# Antibody recognition of a glutathione S-transferase N-terminal domain

The starting design was an antibody Fv directed at a bacterial glutathione S-transferase N-terminal domain-containing protein. Every structure and binding outcome described here came from computation, not measurement.

Target: MLELYQFEECPYSTQVRLKMSEWEIDYVLRNVSKLKPKRRRLKKVSGQTGVPTLIDSGRNVIIPGDEKKIIAYLRKHYRPTSIY

Starting design: VH: EVKLHQSGAELVNPGASVKISCKAPGYEFRYYFMEWVKQRPGHGLEWIGEIDPGDGSTNYNEKFKDKATFTADTSSNTAYMQLSSLTSDDSAVYYCAKGNLDYWGQGTTVTVSS VL: DIELTQSPSSMYASLGERVTITCKASQDVENFLNWFQQKPGKSPKTLIYHAKKLQDGVPSRFSGSGSGQDYSLIISSLEFEDMGIYYCLQKDDLPLTFGGGTKLELK

Modelled complex:
Amino acid sequence: MLELYQFEECPYSTQVRLKMSEWEIDYVLRNVSKLKPKRRRLKKVSGQTGVPTLIDSGRNVIIPGDEKKIIAYLRKHYRPTSIY
Amino acid sequence: EVKLHQSGAELVNPGASVKISCKAPGYEFRYYFMEWVKQRPGHGLEWIGEIDPGDGSTNYNEKFKDKATFTADTSSNTAYMQLSSLTSDDSAVYYCAKGNLDYWGQGTTVTVSS
Amino acid sequence: DIELTQSPSSMYASLGERVTITCKASQDVENFLNWFQQKPGKSPKTLIYHAKKLQDGVPSRFSGSGSGQDYSLIISSLEFEDMGIYYCLQKDDLPLTFGGGTKLELK
């Protein structure tokens, strides 16, 4: 299961969401506070508070705070292979 | 590879200070909290506190707030804990652990001489 | 502070035996409970996180169960290398707190 921890106004989170939409990737959107100390659930599940954070529980992968690494990961594992 | 490597054993006098290092290569050091834990026979395991290396923010267990001070150096991927005003009660093995508690350092034994 | 009570404090078991260790929290910890193993003179090794999830590199004979306040670590078939001390740890609220440990010895 893919989870994206983010807040809506974050431009880096937006870059990830746009790619997930383009690649038709299903995910659970997890909203967090703009204020780092208030991101309690993200801290508990990942040991950090950066956004966007992708969690792929099926592969035990956490990608904190780096939209470019998140997009590269999604391209490798979740991008549709068929191009017609 | 995630591998936490702590500084070596310390034999120190009462009233002195000691600074334990925890080198943390193999993951995005600045993103993850570093946890510090004390272990003594008969007293189990105690959480000392944590530091966010990215912004230097800390949370201390109230029991240790006057004993321990955390710092971190993101250029060397190293976290530090300084213990001050050492007494025999501070003789223990001290561990660092990555913030999701999946990886632990090898431990640092501190012995406070009588 | 959230108190964790482990049972038993020590036990003997035979190779191939199913072993169950329990951890009771003083309040609901919402599955933010880890299990780790410590062998004499060695650092802790995380076995189970988030109550039920197997850490990478940990043998599948280890499993976790429970929710709320009541959690268990299960070793389905004990092996010689499983001797040591087992701890639970809650990370639901600060300060992080640990169970008293369960010493597992070969019969």
């Amino acid at each position: 299961m893919l989870e994206l921890y983010q807040f809506e106004e974050c431009p880096y989170s937006t870059q990830v969401r746009l790619k997930m939409s383009e690649w038709e990737i299903d995910y659970v959107l997890r909203n967090v506070s703009k204020l780092k100390p208030k991101r309690r659930r993200l801290k508990k599940v990942s040991g950090q508070t950066g956004v966007p954070t992708l969690i792929d529980s099926g592969r035990n992968v956490i990608i904190p705070g780096d939209e470019k690494k998140i997009i590269a990961y999604l391209r490798k594992h979740y991008r549709p292979t068929s191009i017609y | 590879e995630v591998k936490l490597h702590q500084s070596g054993a310390e034999l120190v006098n009462p009233g002195a200070s000691v600074k334990i290092s925890c080198k943390a290569p193999g993951y995005e050091f600045r993103y993850y909290f570093m946890e510090w834990v004390k272990q003594r026979p008969g007293h189990g395991l105690e959480w000392i506190g944590e530091i966010d290396p990215g912004d230097g923010s800390t949370n201390y267990n109230e029991k240790f707030k006057d004993k321990a001070t955390f710092t971190a150096d993101t250029s060397s991927n190293t976290a530090y804990m300084q213990l001050s005003s050492l007494t025999s009660d501070d003789s223990a093995v001290y561990y660092c652990a990555k913030g999701n508690l999946d990886y632990w350092g090898q431990g640092t034994t501190v012995t406070v001489s009588s | 502070d959230i108190e964790l009570t482990q049972s038993p404090s020590s036990m003997y078991a035979s190779l191939g035996e199913r072993v169950t260790i329990t951890c009771k929290a003083s309040q609901d910890v919402e599955n933010f409970l880890n299990w780790f193993q410590q062998k004499p003179g060695k650092s802790p090794k995380t076995l189970i996180y988030h109550a039920k999830k197997l850490q990478d590199g940990v043998p599948s004979r280890f499993s976790g169960s429970g929710s709320g306040q009541d959690y268990s670590l299960i070793i389905s078939s004990l092996e010689f290398e499983d001797m040591g001390i087992y701890y639970c740890l809650q990370k639901d609220d600060l300060p992080l707190t640990f169970g008293g440990g369960t010493k597992l010895e070969l019969k």

Numbering is sequential along each chain, and residues without a chain label belong to the target.

Heavy-chain Y31, Y32 and F33 lay against P64, Q48 and K43, while light-chain F32 and K91 met helical K44. Acidic side chains formed salt bridges around them: heavy-chain E28 with K69, E50 with K43, and D52 and D55 with K36; light-chain D92 with K44 and D93 with R40.

## 1. Heavy-chain N100S

With heavy-chain N100S, predicted binding was about the same. This CDR-H3 asparagine had only grazed S46, G47 and I62, and serine still brushed the first two, so little seemed at stake. The starting design remained the running best.

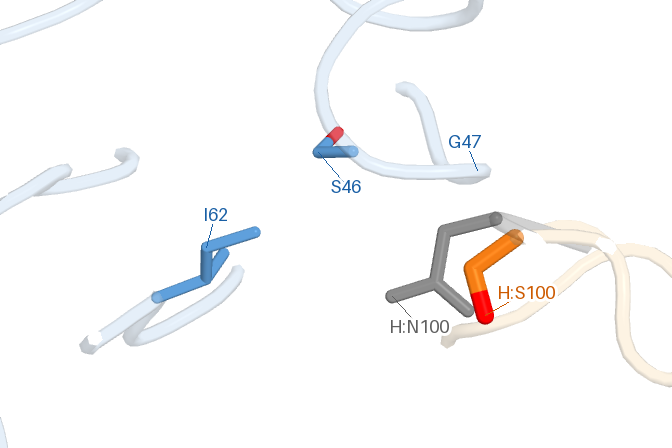
Heavy-chain N100S near S46, G47 and I62, with the old side chain gray, the new one orange and target residues blue. In every panel, a dashed line is a polar contact in that particular model; the description keeps to bonds found in a majority of the models.

## 2. Heavy-chain Y32L/F33Y, light-chain K91Q/D93Y

Heavy-chain Y32L/F33Y with light-chain K91Q/D93Y underperformed badly in silico and was dropped. The original residues had supplied aromatic packing on Q48 and P64, a hydrogen bond to the K44 backbone and a salt bridge with R40. No reliable pose emerged, leaving the cause unresolved.

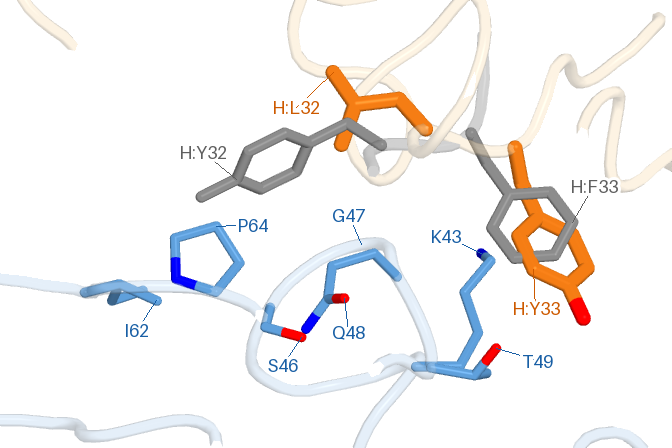
Heavy-chain F33Y/Y32L with K43, G47, Q48 and P64.

## 3. Heavy-chain F33W, light-chain K91Y/L96Y

Heavy-chain F33W with light-chain K91Y/L96Y strengthened the modelled interaction and became the running best. Tryptophan preserved the packing on K43 and Q48 and the backbone bond with G47, adding a hydrogen bond to T49. In CDR-L3, light-chain Y91 lay against K44 without lysine's backbone bond or positive charge, and light-chain Y96 hydrogen-bonded to R40 and K43, where leucine had made no lasting contact.

Heavy-chain N100 also reached the K43 backbone, and salt bridges shifted around R40 and K43. Polar aromatics plausibly suited this basic helix, though no change was isolated.

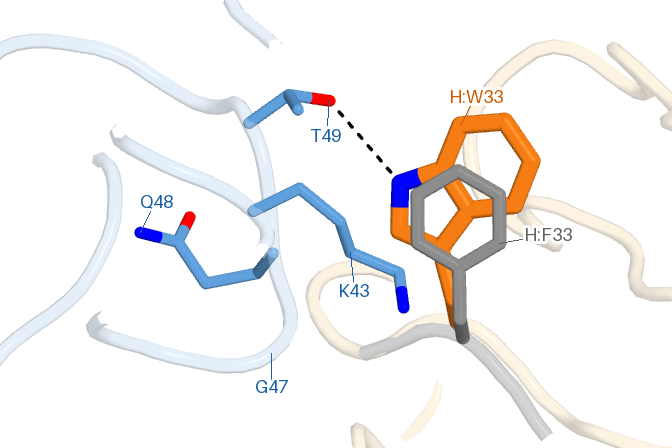
Heavy-chain F33W with K43, G47, Q48 and T49.

## 4. Heavy-chain G99I

Computed binding fell sharply with heavy-chain G99I, which was set aside. Glycine had skimmed K43 and G47, whereas isoleucine found no stable partner. Heavy-chain E35 and N100 lost their bonds to K43, and heavy-chain E50 its bridge to R40, suggesting that the added bulk disturbed the fit in this setting.

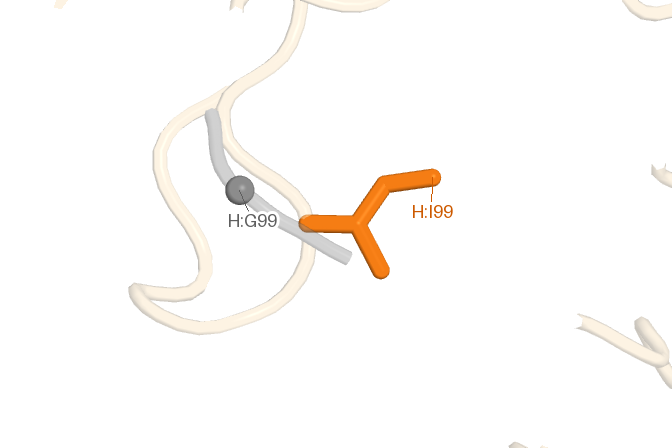
Heavy-chain G99I, with the old binder laid onto the new pose.

## 5. Heavy-chain D102R

Heavy-chain D102R left the modelled interaction essentially unchanged, and design 3 remained the running best. Neither side chain held the target. R40 traded heavy-chain E50 and light-chain L94 for light-chain D92 and D93, and heavy-chain N100 lost a bond to K43.

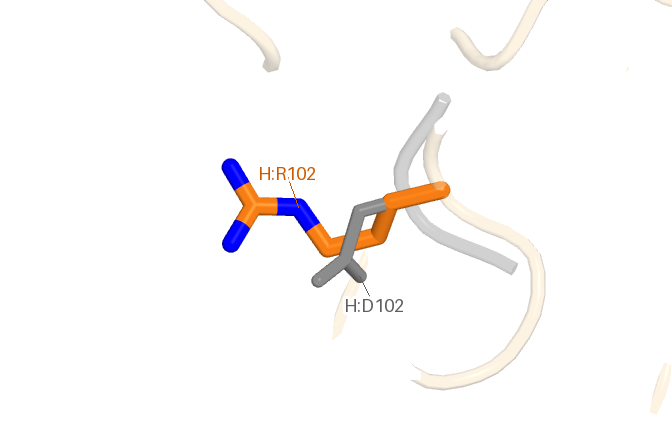
Heavy-chain D102R, with no target residue close enough to draw.

## 6. Heavy-chain Y32F/G99I/D102R, light-chain Q55M

Heavy-chain Y32F/G99I/D102R with light-chain Q55M outperformed the running best in silico and replaced it. Phenylalanine kept tyrosine's contacts with G47, Q48 and P64 and extended to S46 and I62, while heavy-chain Y27 settled against P64 and K69. Heavy-chain I99 and R102 made only glancing contact, and light-chain M55 nothing persistent.

Broader nonpolar packing may have outweighed the loss of salt bridges from heavy-chain E35 and E50. Two of these changes had failed to help alone, so context evidently mattered.

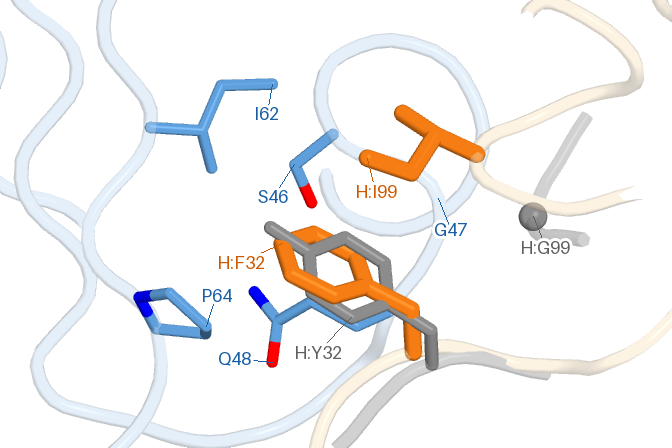
Heavy-chain Y32F/G99I with S46, G47, Q48, I62 and P64.

## 7. Heavy-chain Y27F, light-chain F32R/L54T/Y96N

Predicted binding was much weaker with heavy-chain Y27F and light-chain F32R/L54T/Y96N, and none was kept. Heavy-chain F27 retained its packing but lacked the hydroxyl to bond with the P64 backbone. Light-chain R32 lost V45 and brought positive charge beside K44, a likely repulsion. Light-chain N96 no longer reached K43, and light-chain position 54 stayed unengaged.

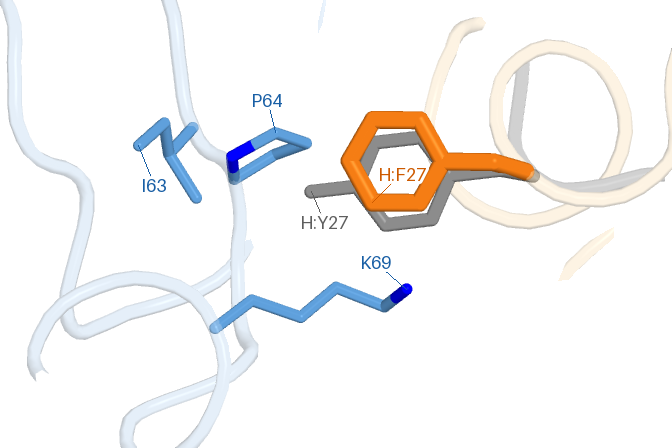
Heavy-chain Y27F with I63, P64 and K69.

## 8. Heavy-chain Y27T/F32N/N100Y

Heavy-chain Y27T/F32N/N100Y greatly weakened the modelled interaction and was discarded. It removed the rings around P64 and an asparagine that by now bonded to the backbone of K43 and K44. Any of these losses could have mattered, but the pose was too uncertain to interpret.

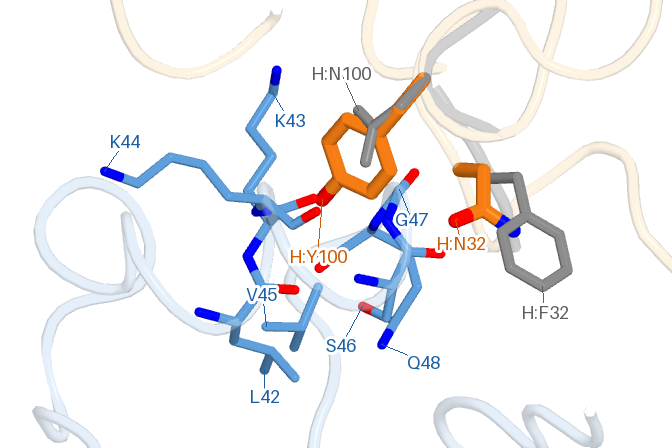
Heavy-chain N100Y/F32N, laid onto the earlier design's pose, with K43, K44, S46 and Q48.

## 9. Heavy-chain Y27F/F32Y/N100A, light-chain D92M

Under heavy-chain Y27F/F32Y/N100A and light-chain D92M, computed binding went down steeply, leaving design 6 in place. The heavy chain lost its hydrogen bonds to the P64, K43 and K44 backbone, and its restored Y32 missed I62. Light-chain M92 kept a backbone bond to K44 but could not form the salt bridge. A new bond from heavy-chain R102 to V45 apparently did not compensate.

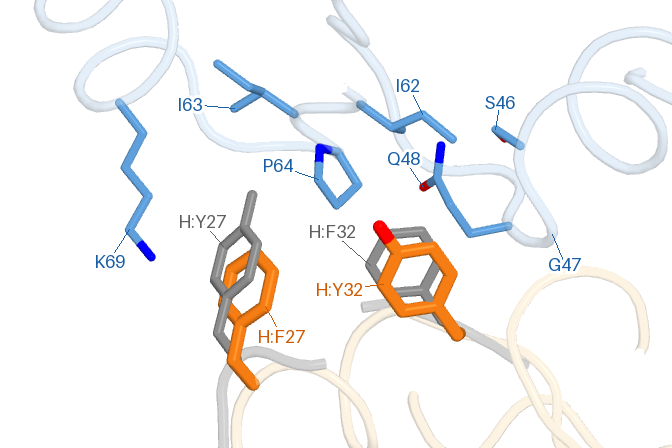
Heavy-chain F32Y/Y27F with Q48, I62, P64 and K69.

## 10. Heavy-chain W33N/N100P/R102D

Heavy-chain W33N/N100P/R102D underperformed in silico and was not retained. Asparagine preserved the backbone bond with G47 but lost tryptophan's hold on K43, Q48 and T49. Proline exchanged hydrogen bonds for packing on V45 and S46, and aspartate made no lasting contact. Gains near N60 and I62 seemed insufficient to offset this.

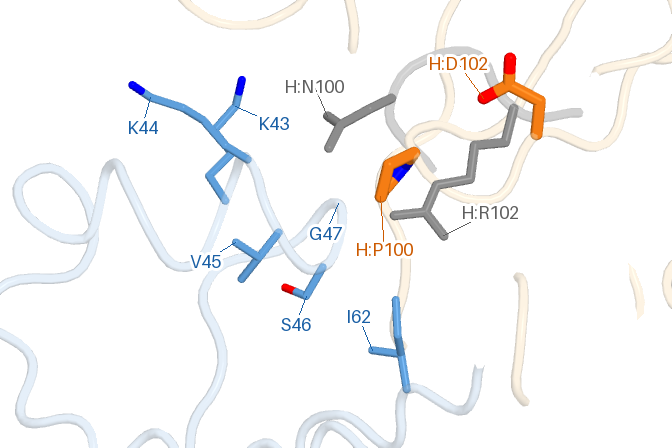
Heavy-chain N100P/R102D with K43, K44, V45, S46 and I62.

## 11. Heavy-chain Y31L/I99T/N100W

With heavy-chain Y31L/I99T/N100W, predicted binding was far weaker, and the running best stood. Tyrosine had covered P64 and G65, isoleucine had brushed S46 and G47, and asparagine had bonded to the helix backbone. Tryptophan may have been too large there, but no dependable pose was available to check.

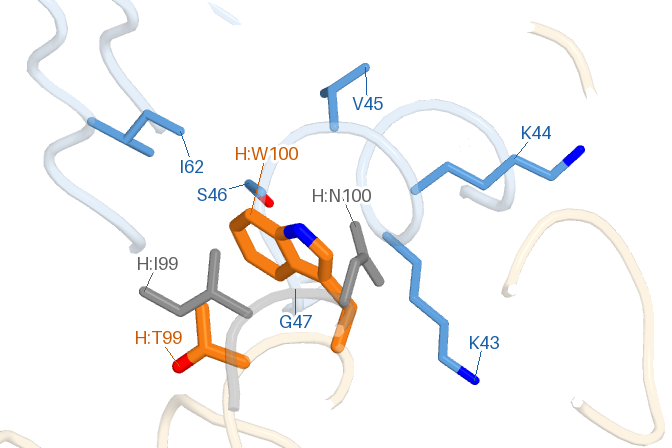
Heavy-chain N100W/I99T with K43, K44, S46 and G47.

## 12. Heavy-chain R102Y

Heavy-chain R102Y lowered computed binding and was dropped. Arginine had lightly touched V45 and I62, while tyrosine engaged neither. The effect may have been indirect: heavy-chain F32 left I62 and light-chain Y49 lost its bond to N60, although bonds to D66 and K43 appeared elsewhere.

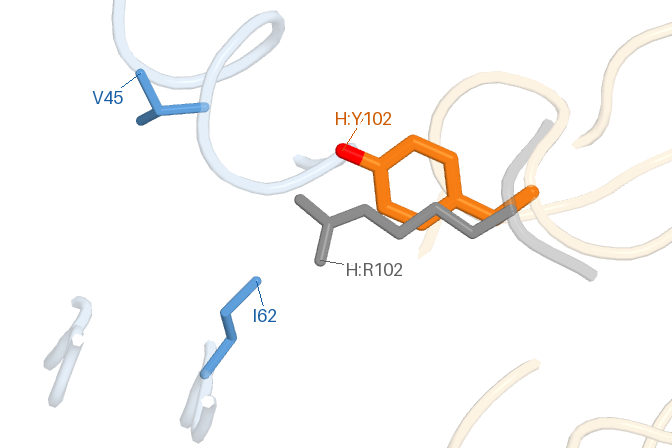
Heavy-chain R102Y with V45 and I62.

## 13. Heavy-chain W33P, light-chain Y49Q/Y96H

The modelled interaction got weaker with heavy-chain W33P and light-chain Y49Q/Y96H, so design 6 stayed. Proline, which has no backbone NH, lost the G47 bond and touched only Q48. Glutamine and histidine, perhaps too short, failed to reproduce the tyrosines' hydrogen bonds to N60 and K43.

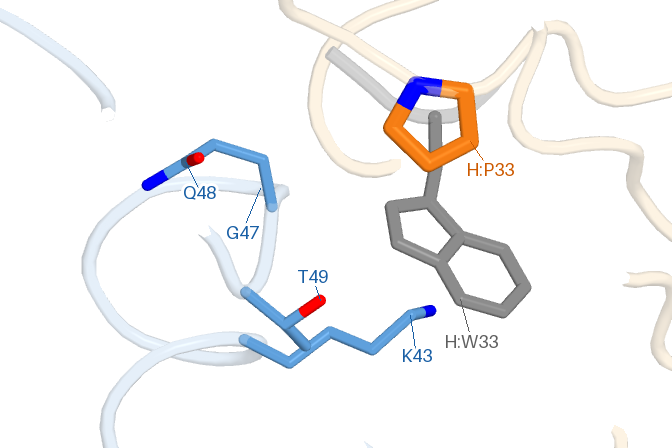
Heavy-chain W33P with K43, G47, Q48 and T49.

## 14. Heavy-chain Y27F/R102V, light-chain Y91D

Heavy-chain Y27F/R102V with light-chain Y91D underperformed by a wide margin in silico and was set aside. Phenylalanine lost the P64 hydrogen bond and the K69 packing, and valine found no partner. Despite its complementary charge, aspartate only grazed R40 and K44, suggesting that a ring against the lysine served better.

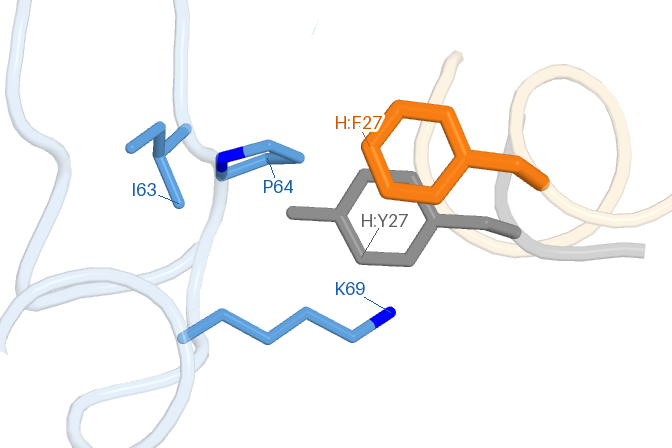
Heavy-chain Y27F with I63, P64 and K69.

## 15. Light-chain N31I

Light-chain N31I raised computed binding and became the running best. Neither residue at this CDR-L1 position held the target, so direct contact did not explain the gain. A small repositioning may have: heavy-chain R102 bonded to the V45 backbone, light-chain H50 rested on V45 and light-chain D56 bonded to N60. Heavy-chain F32 and W33 gave up G47 and T49, respectively.

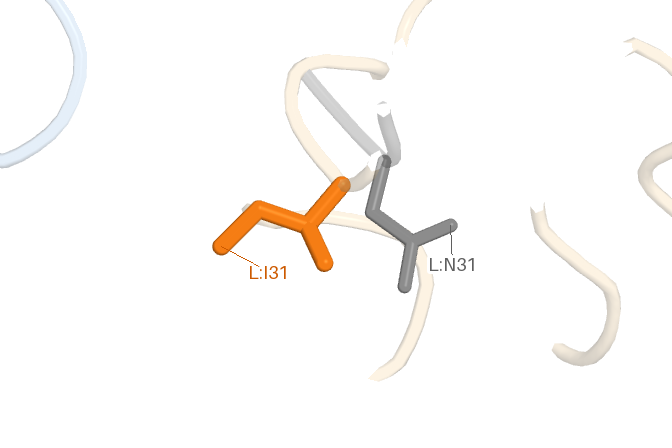
Light-chain N31I, with no target residue close enough to draw.

## What the target asks of a binder

Design 15 was the best overall, with a confidently modelled interface and much stronger predicted binding than the start. It carried heavy-chain Y32F/F33W/G99I/D102R and light-chain N31I/Q55M/K91Y/L96Y.

Final design: VH: EVKLHQSGAELVNPGASVKISCKAPGYEFRYFWMEWVKQRPGHGLEWIGEIDPGDGSTNYNEKFKDKATFTADTSSNTAYMQLSSLTSDDSAVYYCAKINLRYWGQGTTVTVSS VL: DIELTQSPSSMYASLGERVTITCKASQDVEIFLNWFQQKPGKSPKTLIYHAKKLMDGVPSRFSGSGSGQDYSLIISSLEFEDMGIYYCLQYDDLPYTFGGGTKLELK

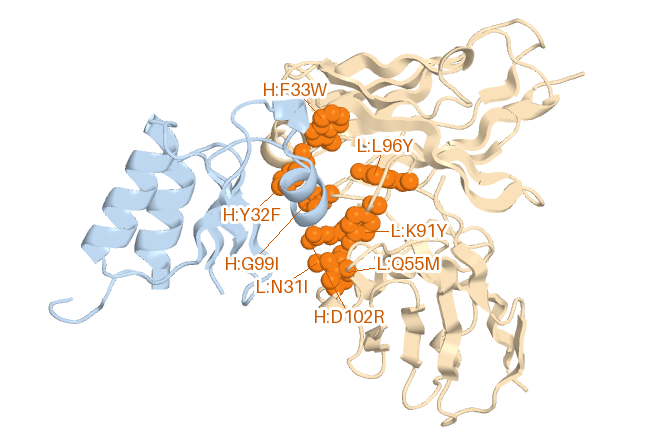
The final complex, with the target pale blue, the binder pale orange and changed side chains as orange spheres.

The predictions favored an aromatic CDR-H1: heavy-chain Y27 and Y31 around P64, F32 spanning S46, Q48, I62 and P64, and W33 against K43 and Q48, its backbone bonded to G47. In CDR-H3, they favored heavy-chain N100 and R102, both bonding to the helix backbone.

The target's basic residues suited acids and rings together. Heavy-chain E50, D52 and D55 and light-chain E30, D92 and D93 supplied the charge, while light-chain F32, Y91 and Y96 met K44 and K43. Light-chain Y49 and D56 provided polar partners for N60.

The predictions disfavored designs that shrank these aromatics, removed the hydroxyl of heavy-chain Y27, placed a large ring at heavy-chain position 100 or brought positive charge beside K44. Those changes were only tried in combination, so their individual costs remain inferences.